Client: How does a nanobody grip a surface where acidic side chains, exposed backbone and hydrophobic patches lie close together? My target is a cupin domain-containing protein from Xanthomonadales.

Target sequence: MAFEGDASEAFAEVAPYRDGAVYVSYYSGSSEWERHPNGDEVVMVLEGTTTVILLGNAGEERFSLVEQELIVIPKGVWHRFEGSDRLKVMTITPQPTEHSLDTPTT

Starting nanobody: QLQLVESGGGLVQAGGSMRLSCAASGFTYILSMGWHRQAPGKQRELVAKITAGRTKYDDSVKGRFTISRDNTKNTVYLQMNSLKVEDTAVYYCAALEFQWEGSETYWGQGTQVTVSS

In silico complex, binder last:
């Protein structure tokens, strides 16, 4: 059964990797805004679906991802997962992570 | 075998301090660890929880208790300062284990904390 609480609590650290770690999760819902100032993040969908929203200079870019698709989120770009549906996901995430409850102004 | 072992409980005078430890073994992927407590005649309640660097505290312990985690040892700690008689309870360590079929909470045996006036 997919985790349905706060999405930030749904990620398990598998192993350290460089300045961050490899994470896995199985959840439904949406995340807060995040960015990783020290490097790019890999997000690989293993099962289920999500929409990754990247916040750029010209506004939001939206990328729907399904099983076997991945995206590389550039260093420092604010992003969030919206409407994840029984999402099984692996990420390679550099740390630290900055969070925002509200849409950032950058 | 998944196991949580609490230590550090005992008797302490009001105003004193105590540090609880919980060692986790056999866990592959932990989403969160935390402490709950159960006073006589009451329900078990969350005291503090730690996830990927975020902490959450019950209002009754904010500013007095600090949860921390040593990921290299898979150990979580609860530093309890300015203890009150109301803090008397059995304290249980909890861990939420990630599982692809659905995550599951595991509990320790509990450790007694008694705060005397």
């Amino acid at each position: 059964m997919a985790f349905e609480g706060d999405a930030s609590e749904a990620f398990a650290e598998v192993a350290p990797y460089r300045d961050g770690a490899v994470y896995v999760s199985y959840y439904s819902g949406s995340s807060e805004w995040e960015r990783h100032p020290n490097g790019d993040e890999v997000v690989m969908v293993l099962e289920g679906t999500t929409t990754v929203i990247l916040l750029g200079n010209a506004g939001e870019e939206r990328f729907s991802l399904v099983e076997q698709e991945l995206i590389v989120i550039p260093k420092g770009v604010w992003h969030r997962f919206e409407g994840s549906d029984r999402l099984k996901v692996m990420t390679i995430t550099p740390q630290p992570t900055e969070h925002s409850l509200d849409t950032p102004t950058t | 075998q998944l196991q949580l072992v609490e230590s550090g409980g005992g008797l302490v005078q009001a105003g004193g301090s105590m540090r609880l430890s919980c060692a986790a073994s056999g866990f592959t992927y932990i989403l969160s660890m935390g402490w709950h407590r159960q006073a006589p005649g009451k329900q078990r309640e969350l005291v503090a929880k730690i996830t990927a660097g975020r902490t959450k505290y019950d209002d009754s312990v904010k500013g007095r208790f600090t949860i921390s985690r040593d990921n290299t040892k898979n150990t979580v700690y609860l530093q309890m300062n300015s203890l009150k008689v109301e803090d008397t309870a059995v304290y249980y360590c909890a861990a939420l284990e990630f599982q692809w079929e659905g995550s599951e909470t595991y509990w320790g045996q509990g450790t007694q904390v008694t705060v005397s006036s």

Consultant: It has to cover the greasy parts without stranding polar groups. Every structure and outcome here is computed from modelled interfaces, not measured. Numbering runs sequentially along each chain, not by an antibody scheme.

Client: What about swapping binder Lys49 to Leu and Glu101 to Asp?

Consultant: Lys49, in CDR2, forms a salt bridge with target Glu9; Glu101, in CDR3, shares a backbone hydrogen bond with target Met1. The pair is predicted to be beneficial and becomes the parent sequence. The pose shifts, with Leu49 against target Phe3 and Asp101 grazing target Lys88. The new hydrophobic contact may outweigh the lost polar ones.

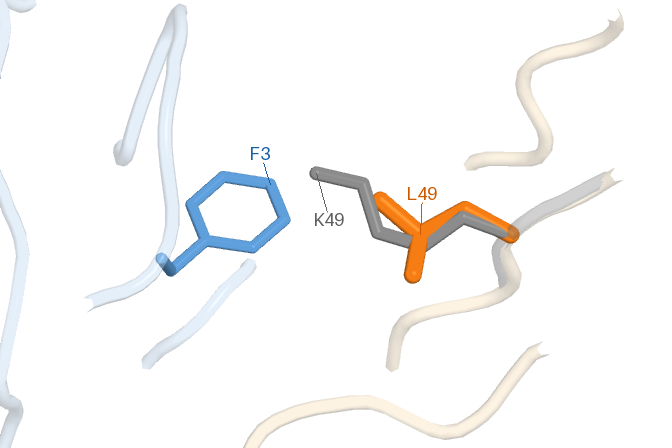
Lys49 to Leu beside target Phe3, with the old side chain gray, the new one orange and target residues blue. Here and below, any dashes link polar atoms that lie close in one sampled model; a bond that most other predictions lack is treated as absent in the text.

Client: And changing Leu49 to Lys alone?

Consultant: That removes the leucine resting on target Phe3, and the variant scores below the parent sequence. The pose moves and the bridge to target Glu9 returns, apparently worth less than nonpolar packing. Leu49 stays.

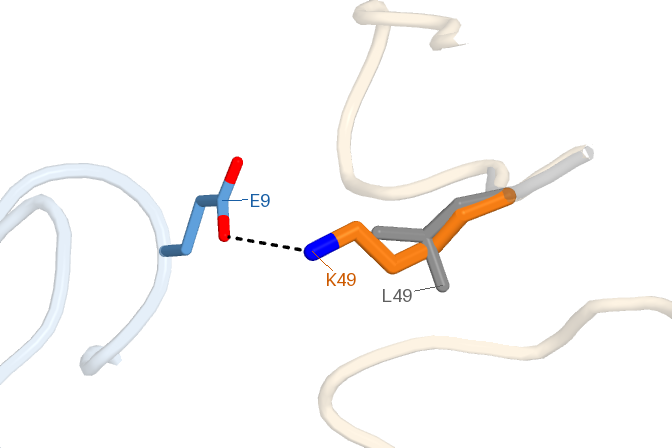
Leu49 to Lys beside target Glu9.

Client: How about Gly53 to Ser with Ser103 to Ile?

Consultant: Gly53, in CDR2, brushes target Glu9, while Ser103, in CDR3, lies against target Tyr26. These swaps are predicted to be deleterious and are dropped. Ser53 finds no steady partner, and Ile103 still meets Tyr26, but binder Leu31 leaves target Ser25 and Tyr26. Either swap could be responsible.

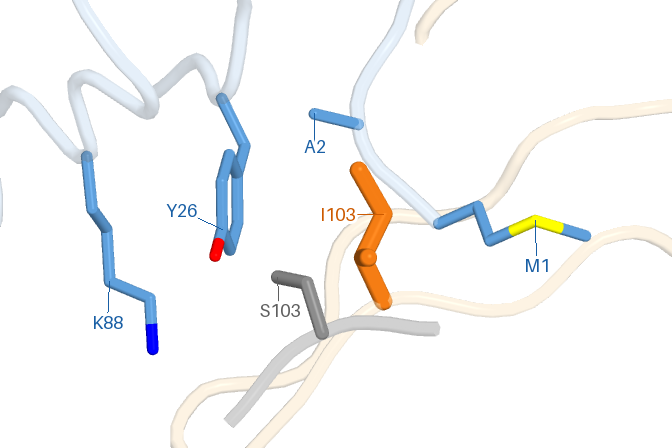
Ser103 to Ile near target Met1, Tyr26 and Lys88.

Client: What does Leu31 to Ala do?

Consultant: This CDR1 leucine touches target Phe11, Ala12, Ser25 and Tyr26. Alanine scores above it and is carried forward. In a shifted pose, Ala31 nestles against target Ala10, Phe11 and Ala12, binder Ser32 hydrogen-bonds to the backbone of target Glu9, and Leu49 moves from target Phe3 to Glu9. A smaller side chain probably lets the loop settle closer.

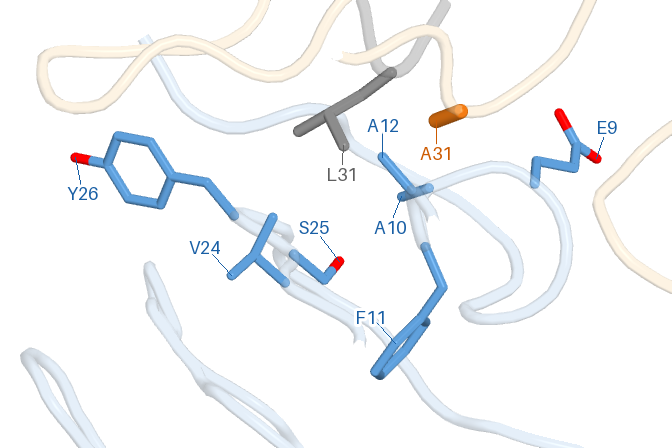
Leu31 to Ala near target Ala10, Phe11 and Ala12.

Client: And Ser32 to Tyr plus Thr51 to Ala?

Consultant: Ser32 makes that backbone bond, and Thr51, in CDR2, contacts target Ser8 and Glu9. The variant scores below the parent sequence, which stands. Tyr32 leans on Glu9 without the bond, and Ala51 has no lasting contact, so both sites seem less well anchored.

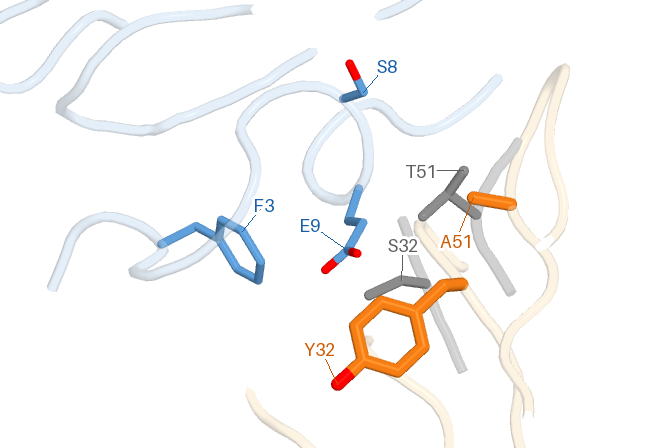
Ser32 to Tyr and Thr51 to Ala near target Phe3, Ser8 and Glu9.

Client: What about Ala31 to Trp?

Consultant: Ala31 fits against target Ala10 through Ala12. Tryptophan is predicted to be strongly deleterious, so alanine stays. No reliable pose emerges; the indole is probably too bulky for this spot.

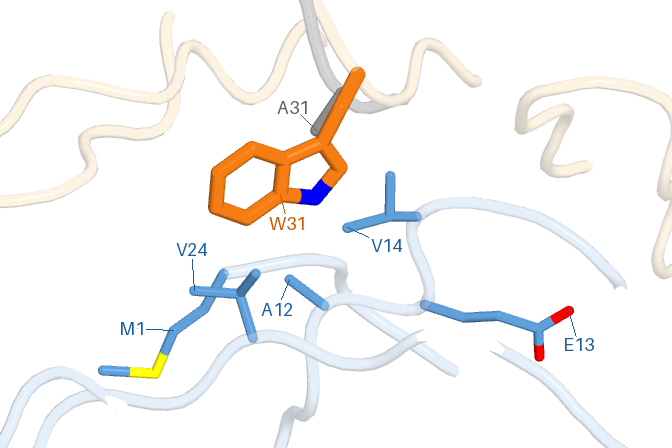
Ala31 to Trp near target Ala12, Val14 and Val24.

Client: And Ser32 to Tyr by itself?

Consultant: Serine bonds to the backbone of target Glu9. The lone swap is also predicted to be deleterious and is set aside. Tyr32 merely rests on Glu9, and binder Thr51 loses target Ser8 and Glu9, suggesting that the ring both forfeits a bond and displaces a neighbour.

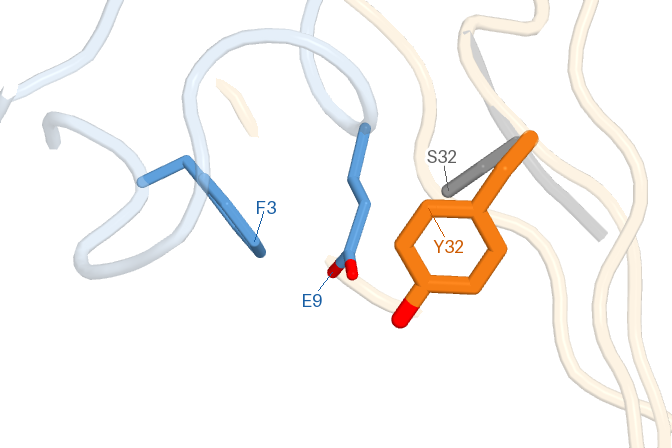
Ser32 to Tyr beside target Phe3 and Glu9.

Client: How do Thr51 to Asn and Gly102 to His fare?

Consultant: Thr51 sits on target Ser8 and Glu9; Gly102, in CDR3, skims target Met1 and Tyr26. This variant scores above the parent sequence and replaces it. Asn51 hydrogen-bonds to the backbone of target Ser8 and Phe11, while His102 covers Met1. An amide can both donate and accept hydrogen bonds, which plausibly suits exposed backbone, though neither swap is isolated.

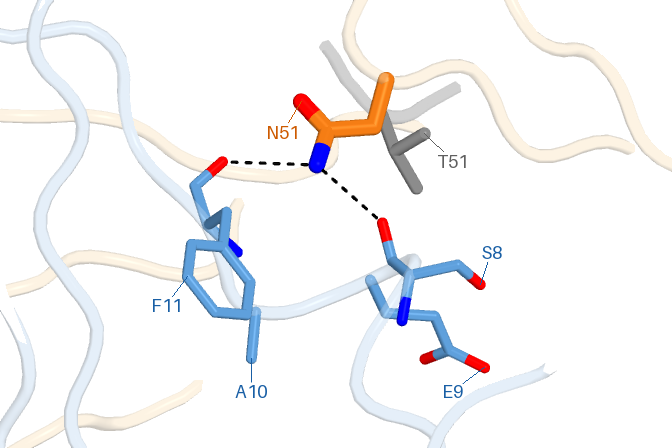
Thr51 to Asn beside target Ser8 through Phe11.

Client: What of Ser32 to Glu with Phe98 to Ile?

Consultant: Ser32 holds the backbone of target Glu9, and Phe98, in CDR3, spans target Val24, Ser25, Tyr26 and Lys88. The pair scores far below the parent sequence and is discarded. The pose is uncertain; repulsion from Glu9 and loss of the aromatic face are both possible causes.

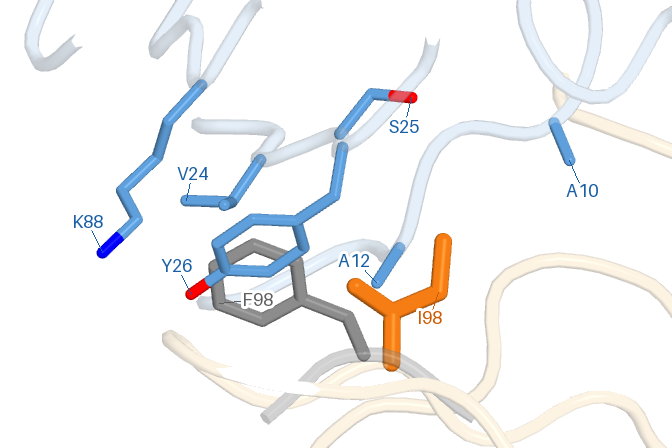
Phe98 to Ile near target Val24, Ser25, Tyr26 and Lys88.

Client: And Arg54 to Trp with His102 to Met?

Consultant: Arg54, in CDR2, salt-bridges target Glu32 and hydrogen-bonds to target His99; His102 touches target Met1. The prediction is strongly deleterious, so neither swap is kept. No dependable pose forms. Losing the charge pair is a plausible cause, but methionine may contribute.

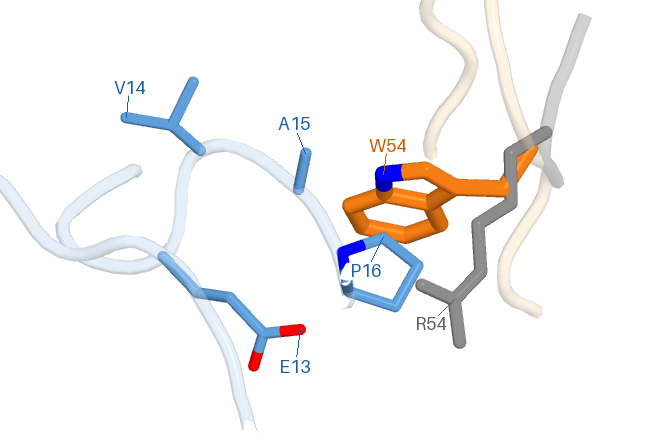
Arg54 to Trp near target Glu13 through Pro16.

Client: What about Lys56 to Ala and His102 to Tyr?

Consultant: Lys56, in CDR2, bonds to target Ser8 and pairs with target Glu32, while His102 lies on target Met1. The variant falls far below the parent sequence, which remains. Its placement is unresolved, perhaps because the acidic patch loses a positive partner, or because tyrosine fits poorly.

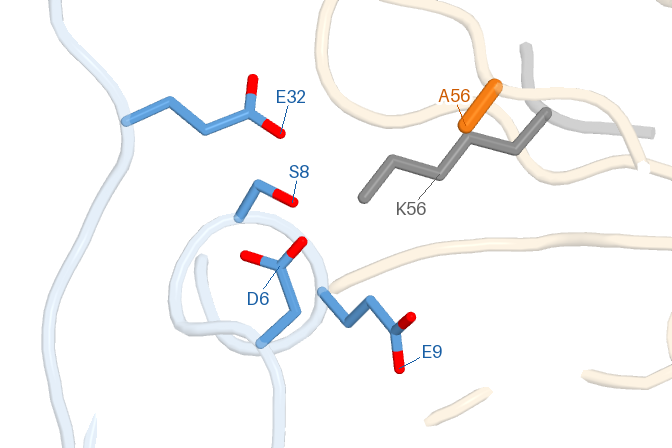
Lys56 to Ala near target Asp6, Ser8, Glu9 and Glu32.

Client: Suppose Lys56 to Ala comes with Ala31 to Leu?

Consultant: Lys56 has those same partners, and Ala31 meets target Ala10 through Ala12. This is predicted to be strongly deleterious too, gives no trustworthy pose, and is dropped. Suspicion falls on the shared lysine loss, although leucine already scores below alanine at position 31.

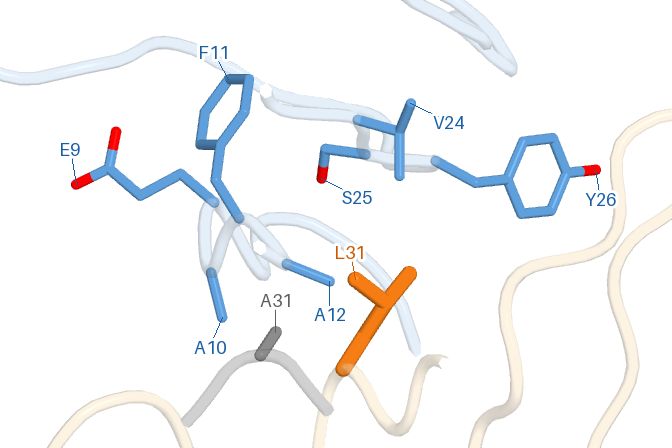
Ala31 to Leu near target Ala10, Phe11 and Ala12.

Client: How about Tyr29 to Phe and His102 to Gly?

Consultant: Tyr29, in CDR1, rests on target Val14, and His102 on target Met1. The combination is predicted to be beneficial and becomes the parent sequence. Phe29 keeps Val14, while Gly102 hardly reaches Met1. Binder Ala52, Phe98 and Trp100 gain contacts with target Tyr23, Ala12 and Leu46, respectively. Hydroxyl and imidazole both look dispensable, but the credit cannot be divided.

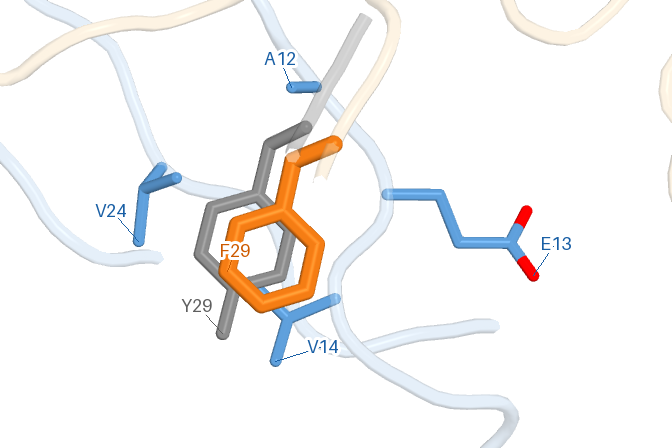
Tyr29 to Phe near target Ala12, Val14 and Val24.

Client: And Ala52 to Ser with Leu96 to Asn?

Consultant: Ala52, in CDR2, touches target Tyr23; Leu96, in CDR3, touches target Phe3. The variant scores far below the parent sequence and goes no further. It lacks a convincing pose, possibly because polar groups are costly to bury against these rings.

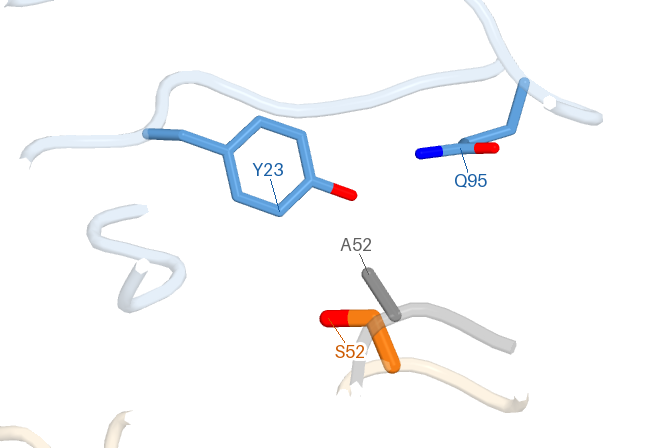
Ala52 to Ser beside target Tyr23 and Gln95.

Client: What happens with Phe98 to Leu and Gly102 to Ile?

Consultant: Phe98 now covers target Ala12, Val24 and Ser25, and Gly102 grazes target Met1 and Tyr26. The swaps are predicted to be strongly deleterious and are rejected. Leu98 keeps the ring's partners and adds Tyr26, and Ile102 only brushes Met1, which explains little. The cost may be indirect: binder Trp100 loses target Leu46 and its backbone hydrogen bond to target Lys88.

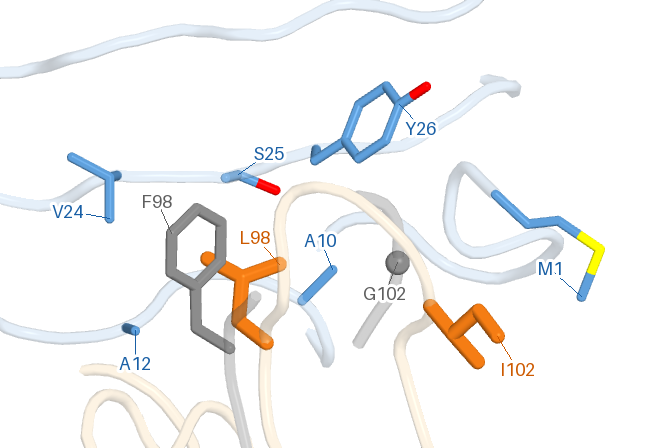
Phe98 to Leu and Gly102 to Ile near target Met1, Ala12, Val24 and Tyr26.

Client: And Thr28 to Asp with Trp100 to Phe?

Consultant: Thr28, in CDR1, has no steady partner, whereas Trp100 engages target Val24, Leu46 and Lys88. This scores far below the parent sequence, with no settled pose. The smaller ring may underfill that patch, though the added charge could also matter.

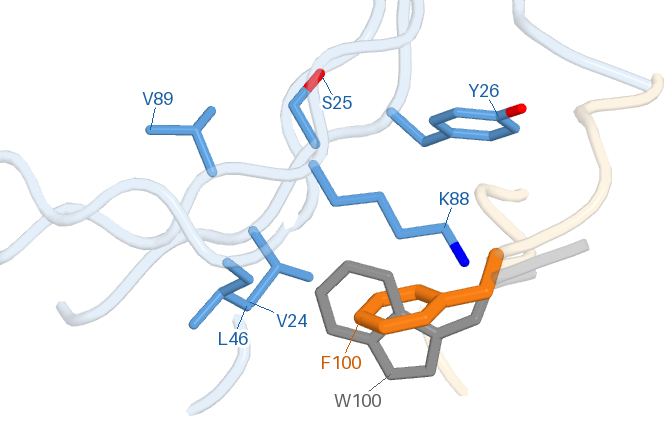
Trp100 to Phe near target Val24, Leu46 and Lys88.

Client: Which sequence ranks highest overall?

Consultant: The one carrying Phe29, Ala31, Leu49, Asn51 and Asp101. It scores far above the start, with a confidently predicted interface.

Final nanobody: QLQLVESGGGLVQAGGSMRLSCAASGFTFIASMGWHRQAPGKQRELVALINAGRTKYDDSVKGRFTISRDNTKNTVYLQMNSLKVEDTAVYYCAALEFQWDGSETYWGQGTQVTVSS

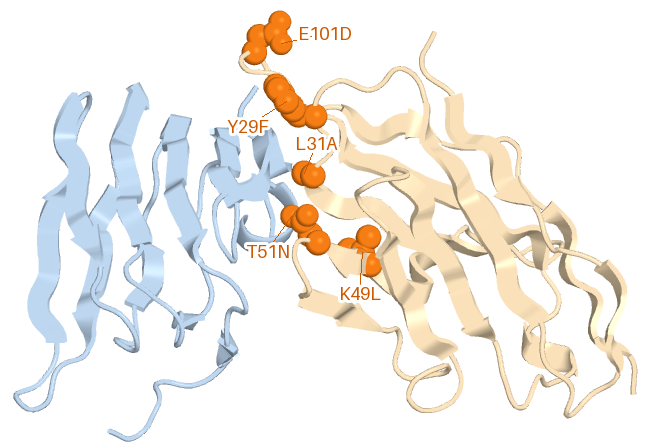
The final complex, target pale blue and binder pale orange, with side chains that differ from the start as orange spheres.

Client: So what does this target want from a binder?

Consultant: The predictions favor three kinds of contact. Hydrophobic cover comes from binder Phe98 and Trp100 around target Val24, with Phe29, Ala52 and Leu96 on target Val14, Tyr23 and Phe3, respectively. Compact polar residues, Ser32 and Asn51, bond to the target backbone from Ser8 to Phe11. Positive charges meet the acids: in the final model, Arg54 pairs with target Glu32, and Lys56 with target Asp6 and Glu9.

Single swaps give the firmest guidance, favoring alanine over bulkier residues at binder position 31, serine over tyrosine at 32, and leucine over lysine at 49. Paired swaps argue, less directly, against shrinking the CDR3 aromatics, removing the charges at 54 and 56, or making 52 and 96 polar.